The target is a bacterial response regulatory domain-containing protein. Its binding site combines helical residues (Pro11, Tyr12, Leu15, Met16, Lys19, Lys23, Gln109, Lys110 in the sequence below) with loop residues (Glu10, Gly82 and Lys105 through Lys108).

That opening description refers to this target sequence: MRKVLIIDDEPYILLMLKKMLEKAGYEVDLASNGKEGLDLFGKNAADLVITDIIMPDKEGLEIILEMKKQRPDLKIIAISGGGRISPESYLECATHFGASRVFQKPFKQKELVSAVNELIAQ

The starting design is a 69-residue minibinder: SNLSEAEVMARIAEFAKANNVPVFEAQQLYYTYEEAQGEGEGREELMELLDVRGLEASKEELIKIVEQL

Every structure here is modeled, and every outcome is a computed prediction rather than a measurement. Each step modifies the baseline, meaning the best design so far. At the start, binder helix 2 runs along the target's Pro106 to Lys110 stretch, while helix 3 meets Pro11, Tyr12, Leu15, Met16 and Lys19.

Step 1 is L49M, which underperforms the baseline in silico. Binder Leu49 in helix 3 rests on target Leu15 and Met16, and methionine adds contact with Tyr12. However, binder Glu35 loses its hydrogen bonds to the backbone of target Gln109 and Lys110. The longer side chain may shift the fit enough to cost more than it gains.

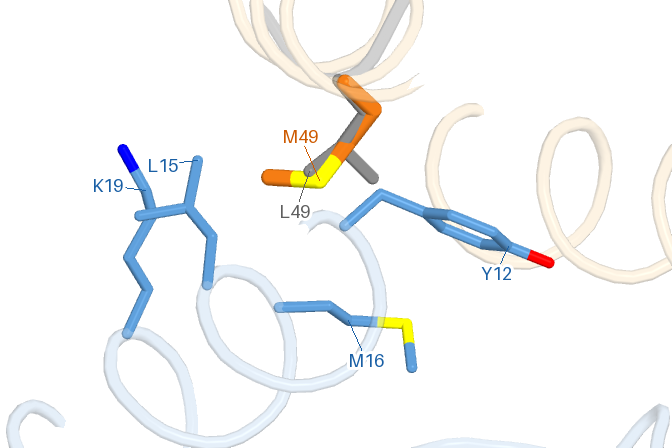
L49M is shown near target Tyr12, Leu15, Met16 and Lys19, with the old side chain gray, the new one orange and target residues blue. Here and below, any dashes link polar atoms that lie close in one sampled model; the text counts only contacts that most of the models share.

Step 2 pairs E39D with E48L, and predicted binding is sharply reduced. Binder Glu39 and Glu48 form salt bridges with target Lys23 and Lys19, respectively. Shortening one acid and removing the other plausibly weakens both links, though the variant yields no reliable complex to inspect.

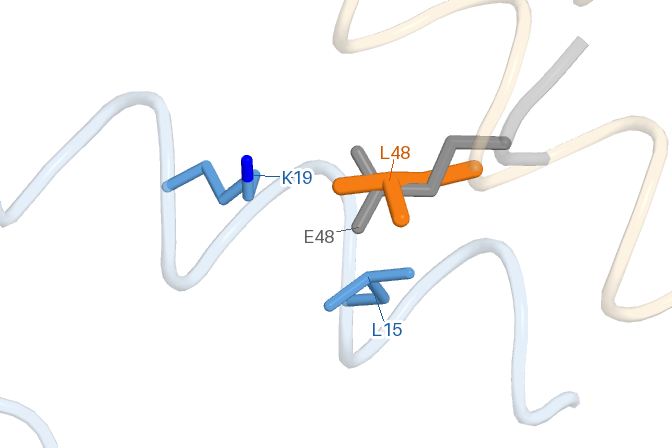
E48L is shown with target Leu15 and Lys19.

In step 3, Q27E, L29H and E35D together underperform by a wide margin in silico, leaving the binder's placement uncertain. These helix 2 positions originally touch target Pro106, Tyr12 and Lys108 to Lys110, respectively. Added charge, added polarity and shorter reach could each contribute.

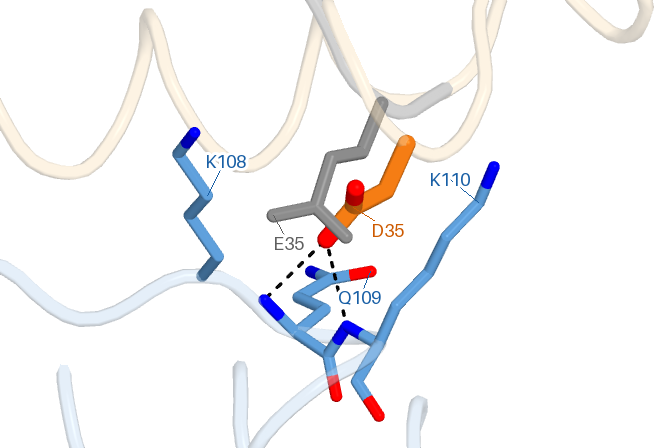
E35D appears beside target Lys108, Gln109 and Lys110.

Step 4, L29K with E39M, is predicted to diminish binding greatly. Lysine puts a charge where binder Leu29 meets target Tyr12, and methionine cannot preserve the salt bridge to target Lys23. With no trustworthy docking, neither can be singled out.

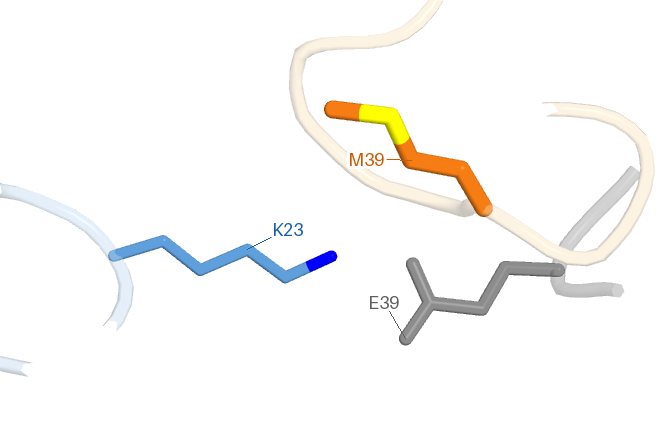
E39M, laid onto the earlier design's pose, is shown with target Lys23.

Step 5 tests L29F alone, and predicted binding is improved. The binder residue still lies against target Tyr12, so the gain probably comes from a broader, aromatic surface meeting the tyrosine ring. Phe29 enters the baseline.

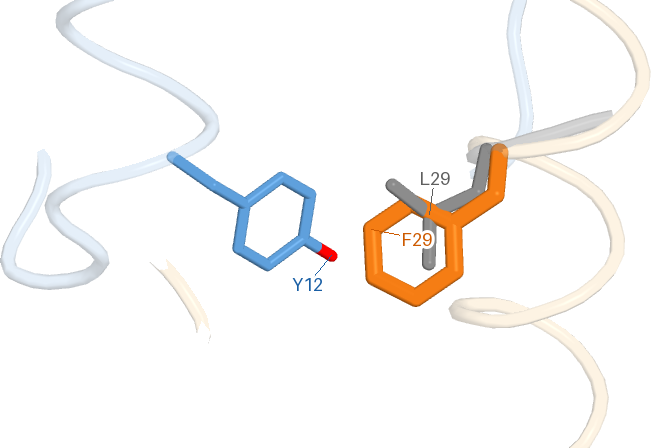
L29F is shown next to target Tyr12.

With E41A in step 6, predicted binding is heavily reduced and the complex becomes uncertain. Binder Glu41 in helix 3 only grazes target Lys23, so direct contacts do not explain the loss. Longer-range attraction to the target's lysines is one possibility.

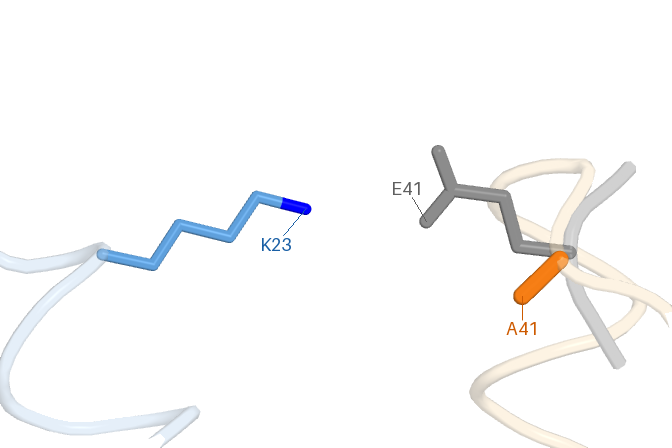
E41A is drawn with target Lys23.

Step 7 combines E35D, E45I and E60Q, and badly underperforms in silico. It shortens the binder acid beside target Lys108 and Gln109, removes binder Glu45's salt bridge to target Lys19, and neutralizes a helix 4 residue with no stable target contact. No dependable arrangement emerges to show which matters.

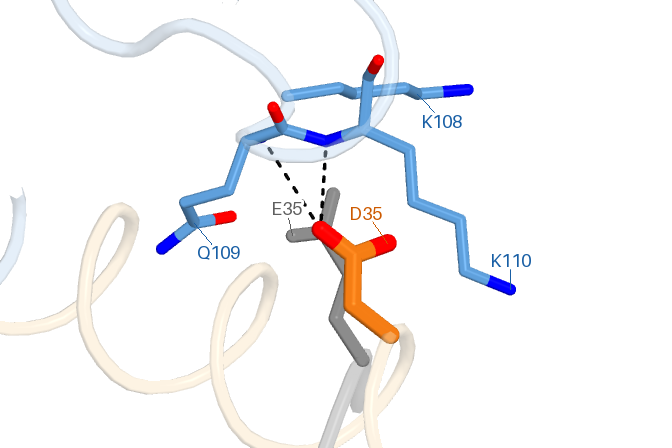
E35D is pictured against target Lys108, Gln109 and Lys110.

Step 8 combines Y30F, E35D and E45I, and outperforms the baseline in silico. Binder Asp35 still touches target Gln109 but gives up the backbone hydrogen bond and the Lys108 contact. Neither Phe30 nor Ile45 on the binder steadily engages the target, although binder Thr32 now reaches target Met16. These contacts hardly explain the gain. The contrast with step 7, which has E60Q instead of Y30F, suggests that positions outside the interface influence the fit. All three replacements carry forward.

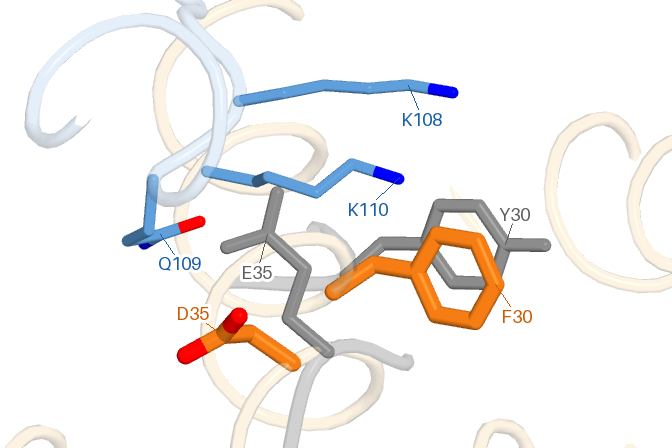
E35D and Y30F are shown with target Lys108, Gln109 and Lys110.

Predicted binding is steeply reduced in step 9, which introduces F29P and R53F. Both binder positions lie against target Tyr12 in the baseline, and the variant cannot be placed with confidence. Proline removes the aromatic contact and may distort helix 2, so the result says little about phenylalanine at 53.

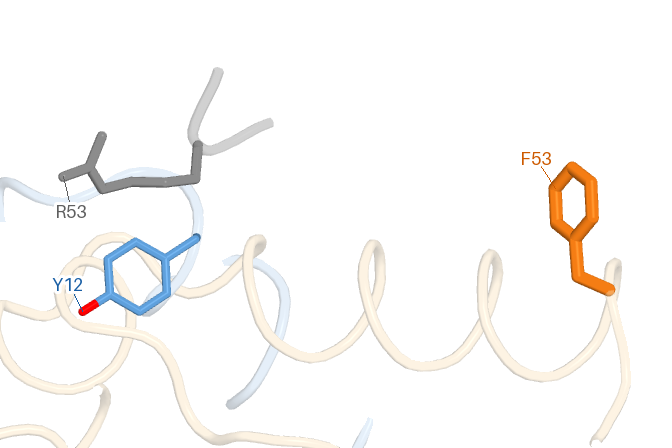
R53F, overlaid on the earlier design's pose, is shown with target Tyr12.

The single replacement Q28I, step 10, is predicted to diminish binding severely. Binder Gln28 nestles among target Met16, Pro106 and Phe107 and hydrogen-bonds to the Phe107 backbone. Isoleucine is branched and has no amide to make that bond, which likely explains why no convincing complex forms.

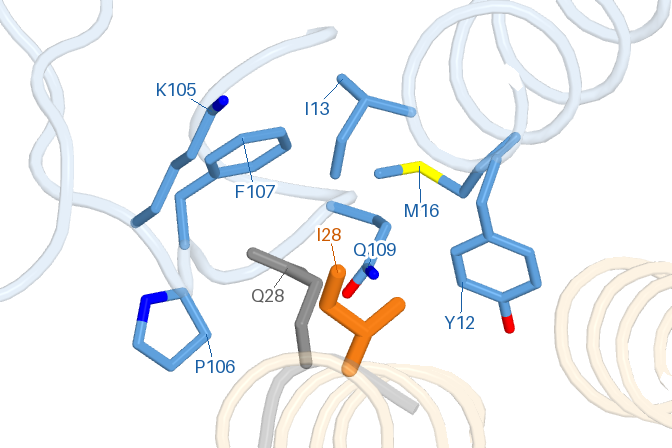
Q28I is shown among target residues including Met16, Pro106 and Phe107.

Step 11 brings Y31S and R53K, which strongly underperform in silico. Binder Tyr31 covers target Pro106, Phe107 and Lys108, whereas serine only brushes that region. Binder Lys53 keeps the contact with target Tyr12 and gains a salt bridge to Glu10. Losing the large ring is the likelier cause, though it is not tested alone.

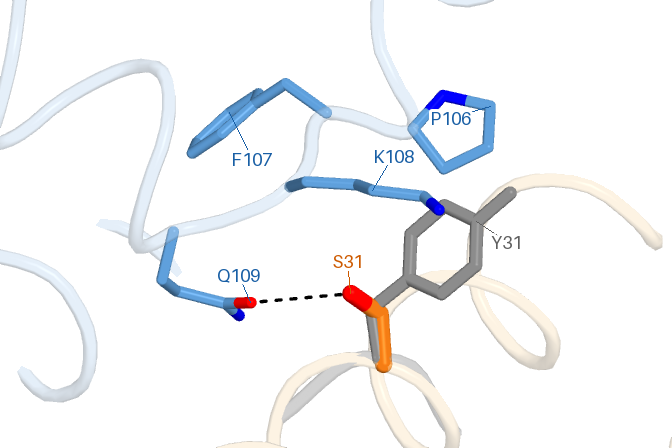
Y31S is drawn beside target Pro106, Phe107, Lys108 and Gln109.

For F24Y, F29D and R53V in step 12, predicted binding is greatly reduced, with no credible docking. Binder Phe24, which sits against target Gly82 and Lys105, acquires a hydroxyl. The other two replacements shrink side chains around target Tyr12, and aspartate may also be repelled by nearby target Glu10.

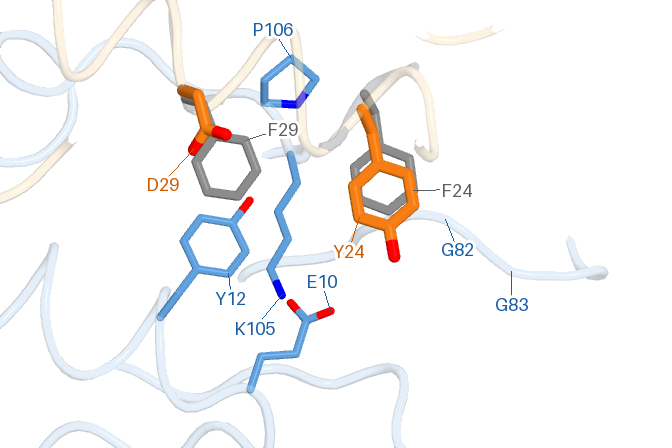
F24Y and F29D are shown with target residues including Glu10, Tyr12, Gly82 and Lys105.

Step 13, comprising T32S, L49Y and R53I, is predicted to diminish binding substantially. Binder Ser32 hydrogen-bonds to target Tyr12 and Gln109 but leaves Met16. Binder Tyr49 touches only target Tyr12, abandoning Leu15 and Met16, and binder Ile53 has no lasting contact. New polar links, including a salt bridge from binder Glu34 to target Lys108, apparently cannot offset the lost nonpolar packing.

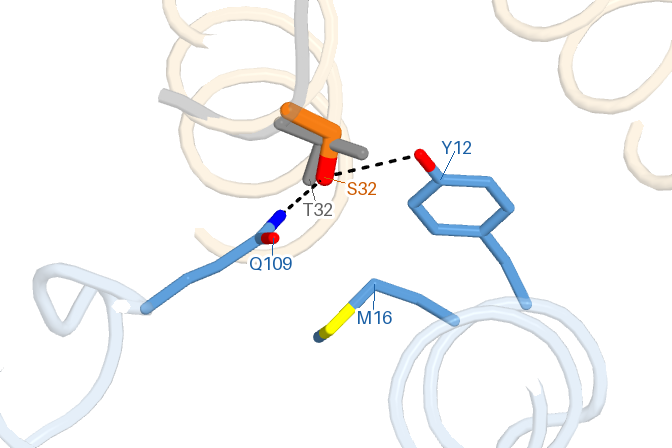
T32S appears with target Tyr12, Met16 and Gln109.

V52M alone, in step 14, markedly underperforms in silico. Binder Val52 in helix 3 fits against target Pro11, Tyr12 and Leu15, but methionine misses Tyr12. Binder Leu49 also loses target Met16, and binder Arg53 loses target Tyr12, suggesting that the longer side chain props the helix away.

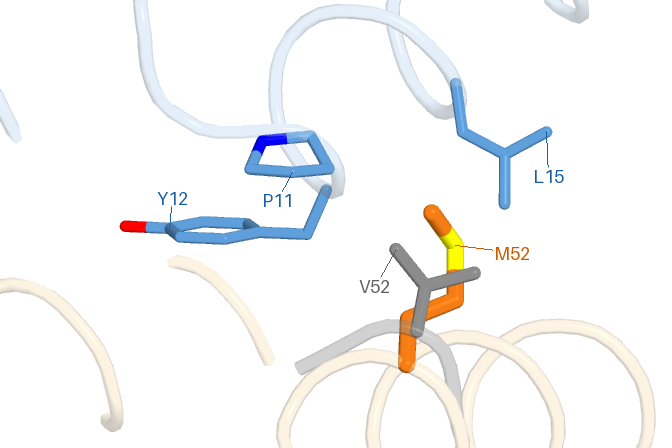
V52M is shown with target Pro11, Tyr12 and Leu15.

Step 15 joins E25T, Q28D and V52M, and predicted binding is drastically reduced. Threonine removes a like-charge pairing with target Glu10 but replaces a binder glutamate that hydrogen-bonds to target Tyr12. Aspartate lacks binder Gln28's donor for the target Phe107 backbone, and V52M is already unfavorable alone. The binder finds no reliable placement.

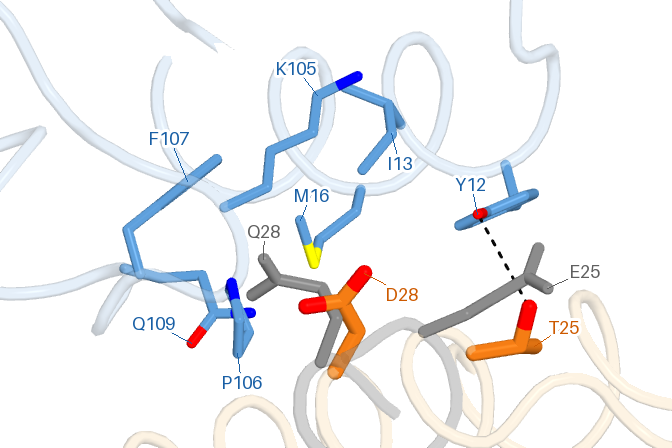
Q28D and E25T are shown among target residues including Tyr12, Met16, Pro106 and Phe107.

In step 16, Q27L, D35E and R53A are predicted to diminish binding considerably. They alter the binder's contacts with target Pro106, Gln109 and Tyr12, respectively. Alanine probably leaves Tyr12 less covered, but the modeled complex is too uncertain to assign a cause.

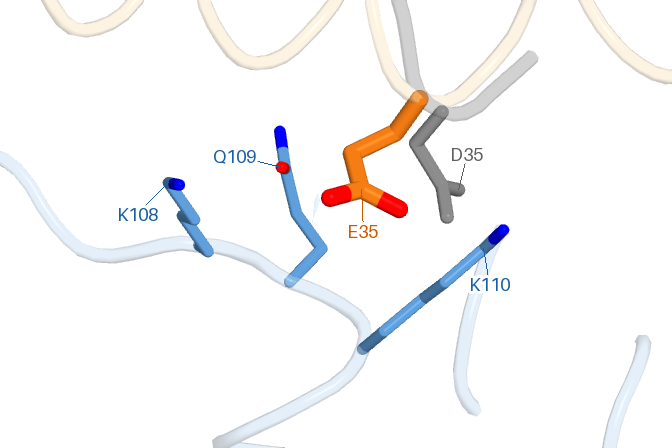
D35E is drawn near target Lys108, Gln109 and Lys110.

Step 17, T32V with L62F, is predicted to boost binding. Valine keeps binder position 32 against target Met16 while giving up threonine's hydrogen bond to Gln109, and binder Val52 loses contact with target Leu15. A fully nonpolar neighbor may suit the methionine. Binder Phe62 in helix 4 has no steady target contact and might act through the fold, so the credit cannot be divided. Both join the baseline.

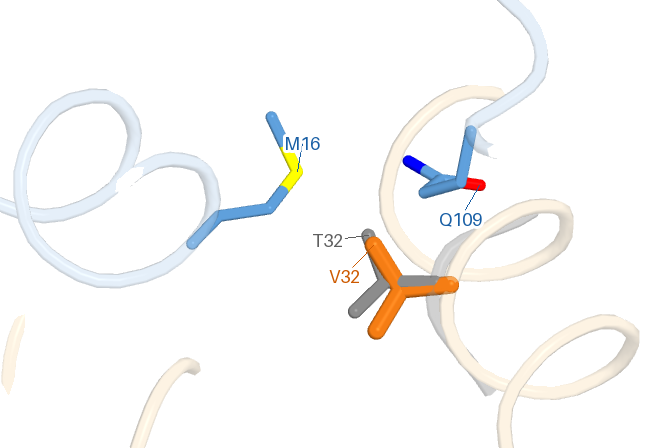
T32V is shown with target Met16 and Gln109.

Step 18 is E60Q, and predicted binding is essentially unchanged. Neither side chain at this helix 4 position of the binder holds a contact with the target. The baseline keeps Glu60.

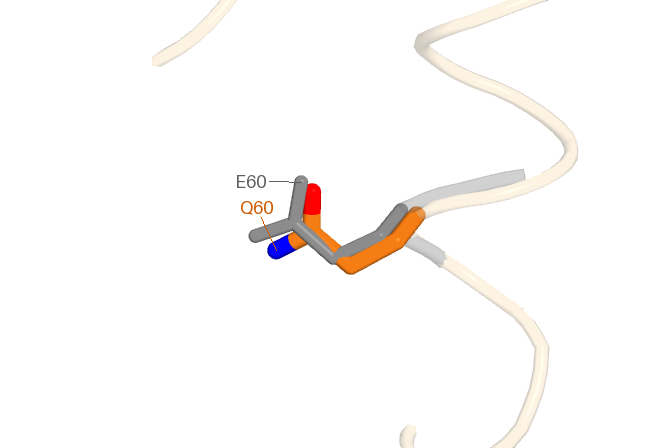
E60Q is shown with no target residue close enough to draw.

The best design is the one from step 17, which carries L29F, Y30F, T32V, E35D, E45I and L62F. It far outperforms the starting design in silico, and its interface is modeled with confidence.

Its sequence is: SNLSEAEVMARIAEFAKANNVPVFEAQQFFYVYEDAQGEGEGREILMELLDVRGLEASKEEFIKIVEQL

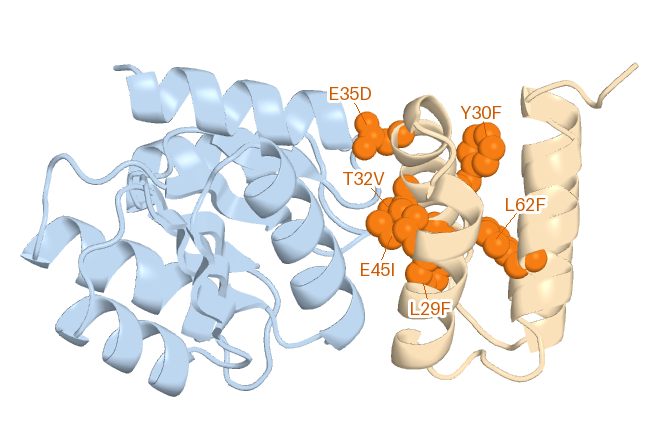
The final complex shows the target in pale blue and the binder in pale orange, with side chains that differ from the start as orange spheres.

For this target, the predictions favor close nonpolar packing around Tyr12, Leu15 and Met16. On the binder, that means an aromatic Phe29, compact Leu49 and Val52, and probably Val32, with Arg53 also covering target Tyr12. Along the target's loops, they favor binder Gln28 for its hydrogen bond to the Phe107 backbone and, less certainly, the rings of binder Phe24 and Tyr31. Binder Glu39 and Glu48 complement target Lys23 and Lys19, and binder Glu41 is worth retaining despite its slight contact, while the salt bridge from position 45 can be spared in some combinations.

The clearest replacements to avoid are methionine at binder position 49 or 52, isoleucine at 28 and alanine at 41. Polar residues or proline at 29, and a small side chain at 31, also look unfavorable, though only in combination with other changes. Added polar contacts do not appear to repay the loss of snug packing on the target's nonpolar patch.